Design review of a minibinder against a DUF1018 domain-containing protein

Target, a DUF1018 domain-containing protein: MISTRQLKILQSLLVRRFNDREARLAFLSSLVCRELGSSKELTEDEAFKVLDWLGYNYSNEAYFDSHSTQHLSILAKCHELGWVHEATPRIPDLQRLGRWLLSKKCPVQKPLKEMTSKEVSKVIGALEKIIEKRYEKK

Starting binder: MFFFFFFLILKAEGGNSEDLEDSLFKTFEKALKELKSAFKEAGGKSPEAQEAYKEIKKEITRSFLSEWKLLKKILAQ

Predicted complex (target, then binder):
């Protein structure tokens, strides 16, 4: 189902476009090709498709503090995962990181800059587990 | 339903892409409001009347989505 962070962003974007709840639900229902009684009924994949159509910039979730060693560790893990720009591979893909931060795979449902040190540690640990699983398969 | 898209392009010829999309969304919301009002004026509480309202709402929404997706494709050029 839709993540807490996806729902917050979607509702914020839809309030800008629609004053009327019925219009918002008609829009969403038609876009995902099924009847919805609430935005909370969206799946995670449906929510990403809607955010894509609405033009959400996922890098908003991934803005980081360059003076934070924890944030830099996250960027290093993105590089190790291959989450990098095709044209400039030394630069982590903040869109890809931001999209992951929105997903249910991320243990913390808030923008990176808003996380406490303990919350960032949870994110680092989750990324480490993804990297470990890649090495076990090889 | 092509008239929605064609009309909006003509009105917003000097505007940016965000203004065009905003205008299209506002037109859609207004259309649904007017449909709801007209349906209430007609005393539409019977099951048949409610079914007709739902179908017309779906038709307007599908037409809007088709025009919005076309607008995004044109603006990406």
């Amino acid at each position: 189902m839709i993540s807490t962070r996806q729902l917050k962003i979607l509702q914020s974007l839809l309030v800008r476009r629609f004053n009327d709840r019925e219009a918002r639900l008609a829009f969403l229902s038609s876009l995902v090709c099924r009847e919805l009684g609430s935005s909370k009924e969206l799946t995670e994949d449906e929510a990403f498709k809607v955010l894509d159509w609405l033009g959400y910039n996922y890098s908003n979730e991934a803005y980081f503090d360059s003076h934070s060693t924890q944030h830099l560790s996250i960027l290093a893990k993105c590089h190790e995962l291959g989450w990098v720009h095709e044209a400039t591979p030394r630069i982590p893909d903040l869109q890809r990181l931001g999209r992951w931060l929105l997903s249910k795979k991320c243990p913390v449902q808030k923008p990176l800059k808003e996380m406490t040190s303990k919350e960032v540690s949870k994110v680092i640990g989750a990324l480490e587990k993804i990297i470990e699983k890649r090495y076990e398969k090889k | 339903m092509f008239f929605f898209f064609f009309f909006l392009i003509l009105k917003a010829e000097g505007g940016n892409s965000e203004d065009l999309e905003d205008s299209l969304f506002k037109t859609f919301e207004k259309a649904l409001k007017e449909l709801k009002s007209a349906f209430k004026e007609a005393g539409g509480k019977s099951p048949e009347a409610q079914e007709a309202y739902k179908e017309i709402k779906k038709e307007i929404t599908r037409s809007f989505l088709s025009e919005w997706k076309l607008l995004k494709k044109i603006l990406a050029q």

The structures were modelled rather than measured, so every effect on binding is a prediction.

Variant 1. With L65F, the binder was predicted to bind far less avidly than the template, meaning the best design so far, here the starting one. Leu65, in the binder's third helix, had nestled against the target's Phe27, Ser30 and Leu31. With phenylalanine there, the complex could not be modelled reliably. The rigid ring was probably too bulky for this hydrophobic site, and leucine stayed.

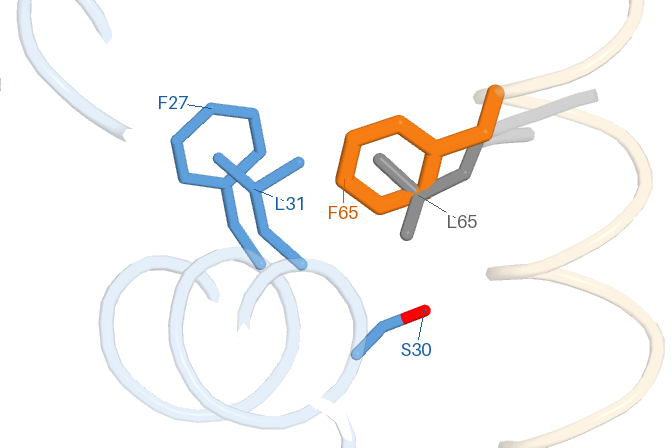
L65F beside target Phe27, Ser30 and Leu31, with the old side chain in gray, the new one in orange and target residues in blue. Throughout, dashed lines are the polar contacts of just the one model drawn; the discussion ignores those that don't recur across predictions.

Variant 2. Binding was examined for E18F, and the computed result was parity with the template. Glu18, in the binder's second helix, had formed a salt bridge with the target's Arg16, whereas phenylalanine only grazed Arg16 and Arg17. The charge pair seemed dispensable, as exposed ones often are, but the ring offered no advantage and was not kept.

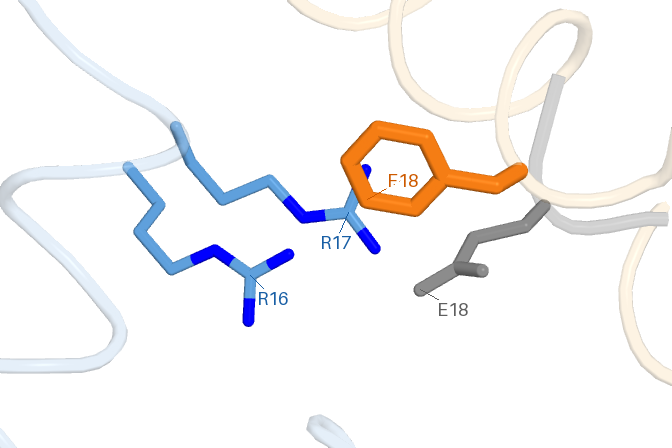
E18F beside target Arg16 and Arg17.

Variant 3. The predicted binding outlook for T61D was strongly negative. Thr61, in the binder's third helix, had rested against Ala26 and Ser30 on a target helix, and the aspartate variant found no dependable binding position. Losing threonine's methyl group and burying a charge without a partner could both have hurt. The change was dropped.

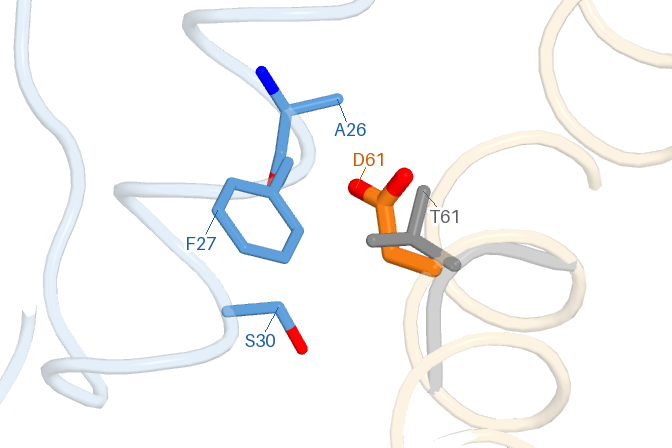
T61D laid onto the template's pose, with target Ala26, Phe27 and Ser30.

Variant 4. With E29K, the binder was expected to hold the target much more weakly. Glu29, in the second helix, had lain along the target's Phe18, Asn19 and Asp20 loop, hydrogen bonding to the backbone of the last two. Lysine left no trustworthy arrangement of the chains. It cannot accept hydrogen bonds from backbone amides, which may have mattered more than any attraction to target Asp20. Glutamate remained.

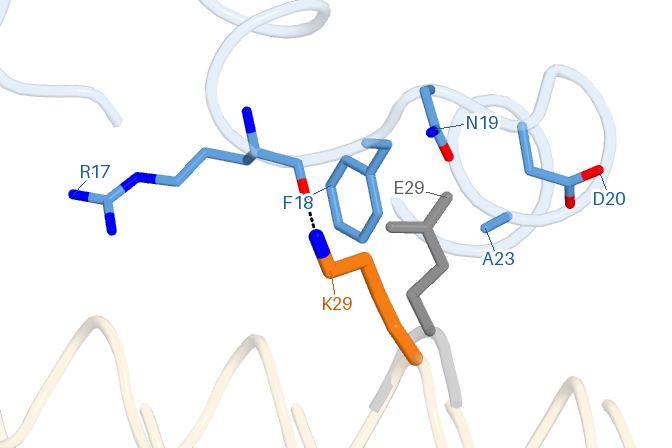
E29K beside target Arg17, Phe18, Asn19, Asp20 and Ala23.

Variant 5. For E21A, the modelled result was a large loss relative to the template. Glu21, in the binder's second helix, had paired with the target's Arg17, and with alanine the binder could not be placed with any certainty. An acid at this position appeared to help orient the helix against the target's basic patch, so Glu21 was retained.

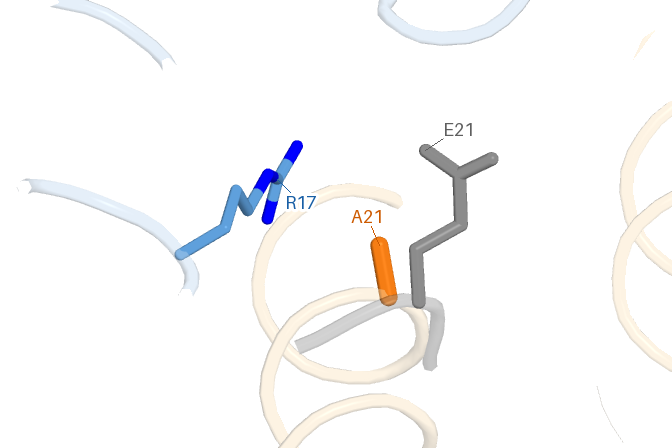
E21A beside target Arg17.

Variant 6. For F25V, F28E and L32G together, the computed outlook was sharply negative. Along the binder's second helix, Phe25 had contacted the target's Arg17, Phe18 and Phe27, Phe28 had met target Phe18, and Leu32 had covered target Ala23. No credible complex emerged. The changes stripped a hydrophobic ridge, added a charge and introduced a helix-weakening glycine, so their individual effects could not be separated. All were discarded.

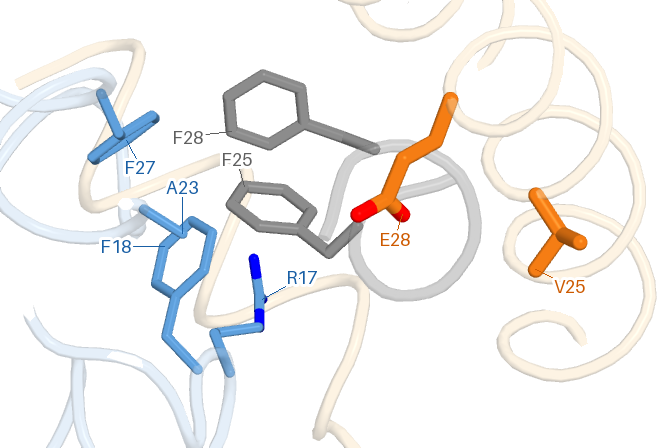
F25V and F28E laid onto the template's pose, with target Arg17, Phe18, Ala23 and Phe27.

Variant 7. With K36R, the binder was predicted to bind more avidly. Lys36, in the second helix, had made a salt bridge with the target's Glu22, and arginine kept it while also reaching target Asp20. Its broad guanidinium group probably suited the neighbouring acids better than lysine's single amine. Although binder Glu29 lost its packing against target Asn19, this variant became the template.

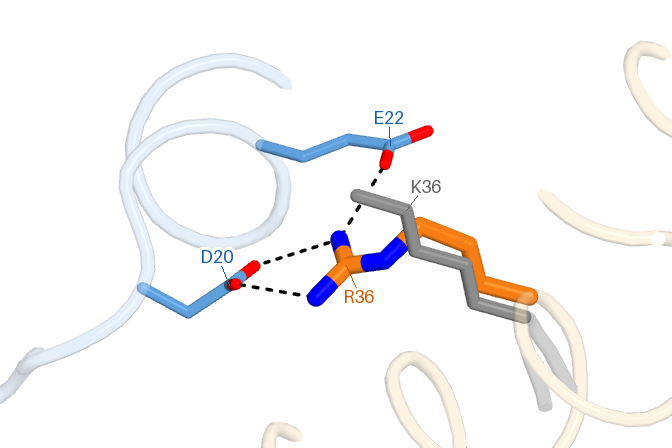
K36R beside target Asp20 and Glu22.

Variant 8. Binding was examined for F25E, E29R and K72N, and the prediction fell far below the template. Binder Phe25 had supplied aromatic packing against target Phe18 and Phe27, Glu29 had bonded to the target's loop backbone, and Lys72, in the third helix, had engaged the side chain and backbone of target Trp53. The variant had no reliable placement. Arginine at 29 may have repeated lysine's problem, but any of the changes could have contributed, and none was kept.

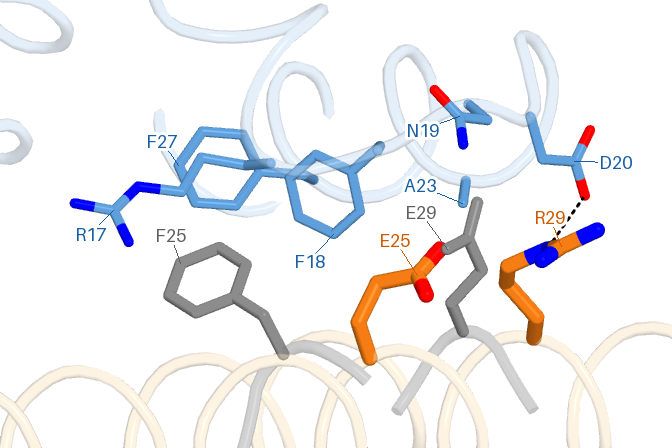
E29R and F25E beside target Arg17, Phe18, Asn19, Asp20, Ala23 and Phe27.

Variant 9. The modelled outlook for T61A was markedly negative. Alanine still touched the target's Ala26 but no longer reached Ser30, and a new contact between binder Phe28 and target Phe27 did not compensate. Together with T61D, this suggested that the site needed threonine's compact, branched shape, and that merely avoiding a charge was not enough. Thr61 stayed.

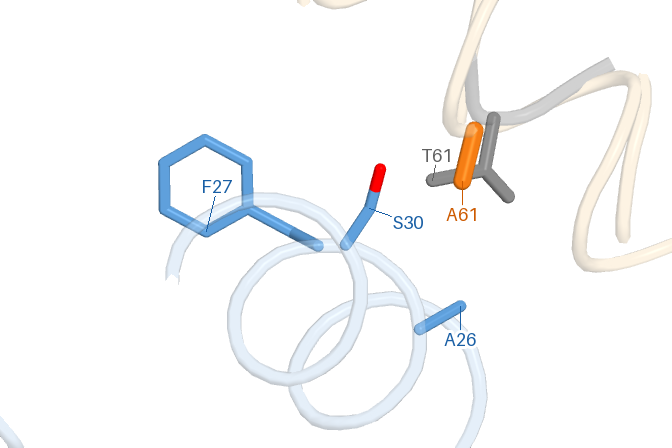
T61A beside target Ala26, Phe27 and Ser30.

Variant 10. With L32I, I56T and L65I, the binder was expected to bind much as before. Ile32 met the target's Ala23 as leucine had, and position 56, in the third helix, made no lasting target contact with either side chain. Ile65 held target Phe27 and Leu31 but lost Ser30. Elsewhere, binder Phe28 picked up target Ala23, and binder Trp68 reached target Leu31. The similarly sized hydrophobic replacements seemed to be accommodated, but the template was unchanged.

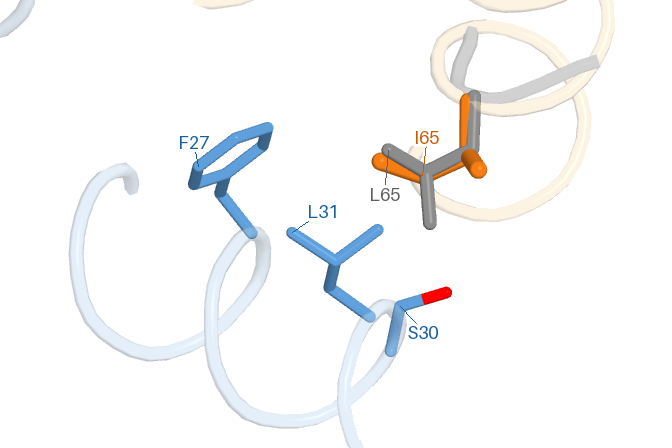
L65I beside target Phe27, Ser30 and Leu31.

Variant 11. For L65I alone, the computed result was parity with the template. Isoleucine reproduced leucine's contacts with the target's Phe27, Ser30 and Leu31. Set beside L65F, this suggested that the site tolerated different branching more readily than a larger aromatic group. With nothing gained, leucine was retained.

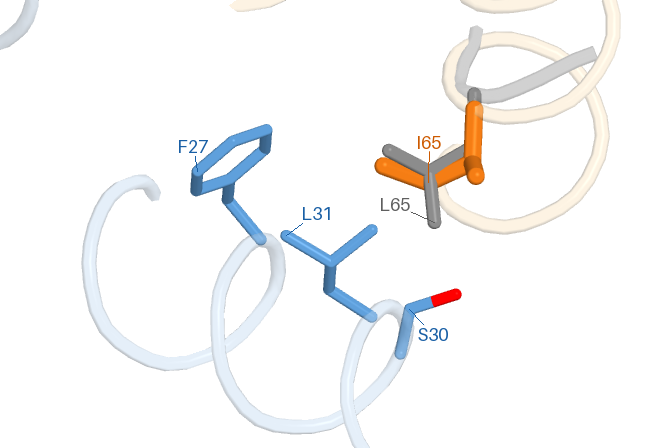
L65I as a single change, with target Phe27, Ser30 and Leu31.

Variant 12. For E18R, L65I and K69E, the predicted outlook was strongly negative. Glu18 had only brushed target Arg16 in this template, and the binder's new Arg18 made no persistent contact. Ile65 added target Trp53 to its neighbours, while Glu69, in the third helix, kept lysine's packing against Trp53 and gained a hydrogen bond to it. Binder Glu29 and Phe64 also gained contacts with the target's loop. However, binder Glu21 lost its salt bridge to target Arg17, and binder Phe25 and Trp68 both left target Phe27. Since L65I alone had been neutral, suspicion fell on the charge reversals or the combination. The set was rejected.

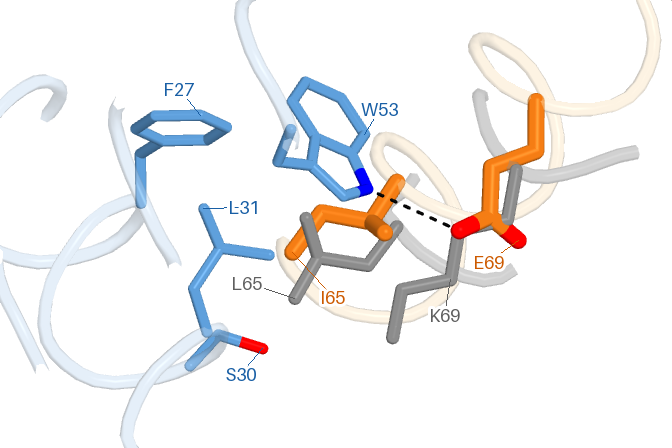
L65I and K69E beside target Phe27, Ser30, Leu31 and Trp53.

Variant 13. With F25Y, K57D and K69R, the binder was predicted to bind far less avidly, and no convincing complex was obtained. Binder Lys57, in the third helix, had formed a salt bridge with target Glu22, so aspartate would have set acid against acid. Tyrosine also brought a hydroxyl to the site where Phe25 had met target Phe18 and Phe27, and arginine replaced a lysine lying against target Trp53. Repulsion was a plausible cause, but it was not isolated. None of the changes was carried forward.

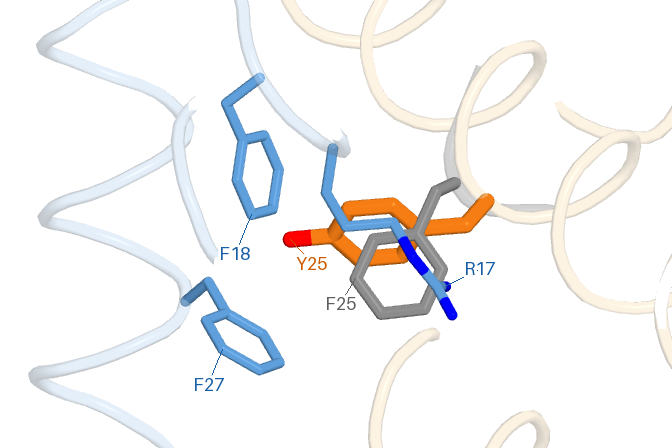
F25Y laid onto the template's pose, with target Arg17, Phe18 and Phe27.

Variant 14. Binding was examined for E29N, W68V and K72R, and the modelled result was a gain over the template. Asn29 hydrogen bonded to the backbone of target Arg17 and Asn19, where glutamate had used Asn19 and Asp20, and it lay against Phe18 and Asn19. A neutral amide can both donate and accept hydrogen bonds, which may have suited this loop while removing an acid near Asp20. In the third helix, Trp68 had spanned target Phe27, Trp53 and Leu54, whereas valine touched only Trp53. Arg72 preserved lysine's packing and backbone hydrogen bond at Trp53. Binder Phe25 and Leu65 now reached that tryptophan too, though Phe25 left target Phe27 and binder Lys69 left Trp53. No single change could be credited, and all three entered the template.

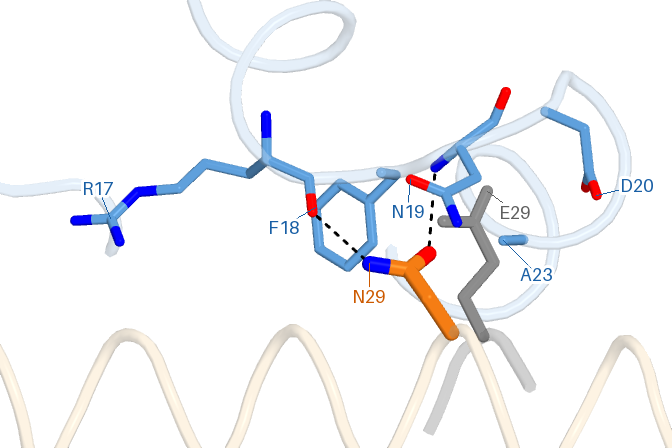
E29N beside target Arg17, Phe18, Asn19, Asp20 and Ala23.

Variant 15. The computed outlook for E18Q was neutral. Neither glutamate nor glutamine at this binder position stayed in contact with the target. As with E18F, removing the charge appeared to matter little at the edge of the interface, and the template stood.

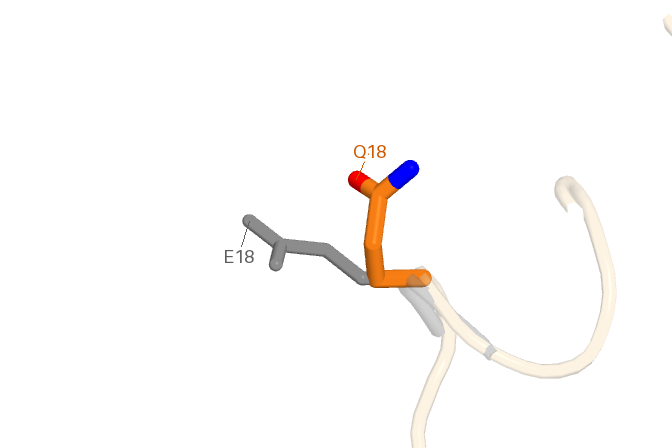
E18Q, with no target residue close enough to be drawn.

Variant 16. With N29E, R36K and R72K, the binder was expected to bind much less avidly. Glu29 returned to the backbone of target Asn19 and Asp20, bringing its charge close to the Asp20 side chain. Lys36 kept the salt bridge to target Glu22 but lost Asp20, and Lys72 kept the backbone hydrogen bond to target Trp53 but lost its packing there. Each could have contributed, with the earlier K36R result giving separate support for arginine at 36. These reversions were not adopted.

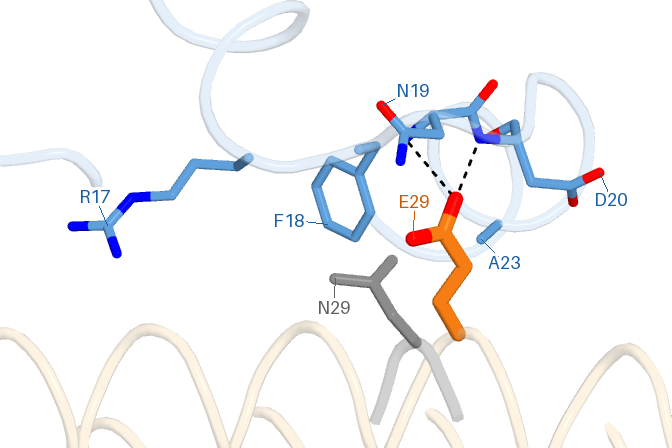
N29E beside target Arg17, Phe18, Asn19, Asp20 and Ala23.

Variant 17. For S37A, the predicted result was parity with the template, and serine was kept. Position 37, in the binder's second helix, did not engage the target before or after. The salt bridge from binder Glu21 to target Arg17 disappeared without evident cost, so that pairing alone did not fully explain the earlier E21A result.

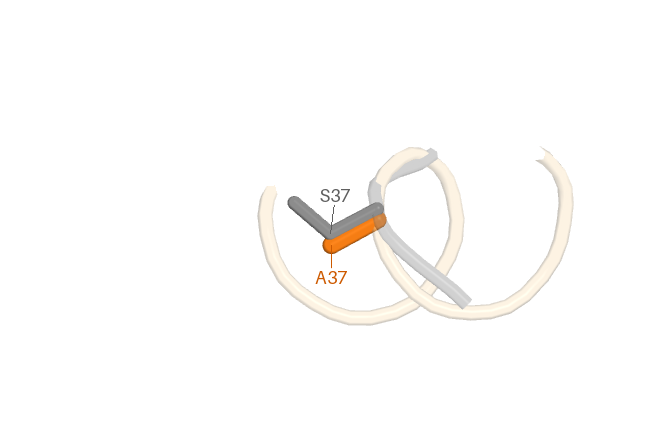
S37A, with no target residue close enough to be drawn.

Variant 18. For L8V, E34D and V68A, the modelled outlook was neutral. Binder positions 8 and 34, in the first and second helices, stayed clear of the target. Ala68 still touched target Trp53, as valine had, although binder Leu65 lost target Leu31. Position 68 seemed to need little bulk in this template, but the changes brought no advantage and were left out.

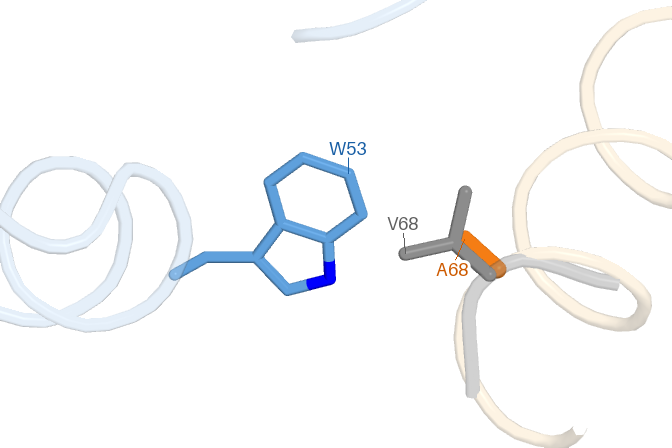
V68A beside target Trp53.

The best design overall was variant 14, carrying E29N, K36R, W68V and K72R. Its interface was modelled with confidence, and it was predicted to bind far better than the starting design.

Final binder: MFFFFFFLILKAEGGNSEDLEDSLFKTFNKALKELRSAFKEAGGKSPEAQEAYKEIKKEITRSFLSEVKLLRKILAQ

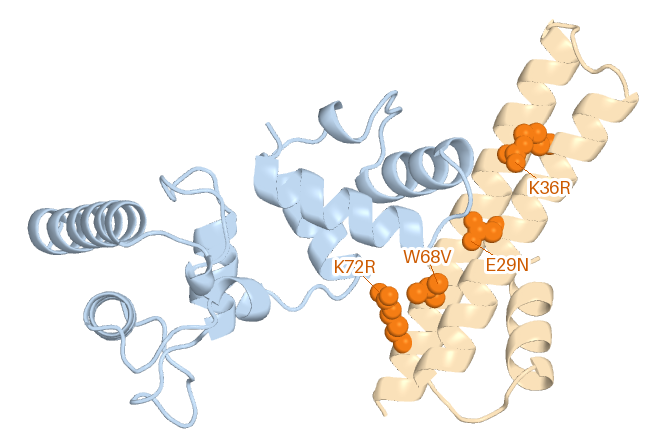
The whole final complex, with the target in pale blue, the binder in pale orange and side chains that differ from the start as orange spheres.

The predictions favored a two-helix binding face with a hydrophobic centre. Binder Phe25, Phe28 and Phe64 gathered around target Phe18, and Leu32 covered target Ala23, although none was tested alone. The clearest preferences were for threonine at binder position 61, against target Ala26 and Ser30, and leucine or isoleucine at 65, against target Phe27 and Leu31. Target Trp53 was met by binder Phe25, Phe64, Leu65, a small side chain at 68 and Arg72, which also bonded to its backbone.

Around that centre, the models favored complementary charges: binder Glu21 and Asp22 facing target Arg17, and Arg36 spanning target Asp20 and Glu22. Binder Lys57 and Tyr53 also engaged target Glu22, and Lys58 paired with target Glu35. At binder position 29, the preferred design used a neutral amide to bond to the loop backbone, while positions 18 and 37 tolerated the neutral replacements tried. The predictions argued against lysine at 29, alanine at 21, alanine or aspartate at 61 and phenylalanine at 65. Less certainly, because these changes came in combinations, they discouraged thinning the hydrophobic ridge or placing acids beside the target's Asp20 and Glu22.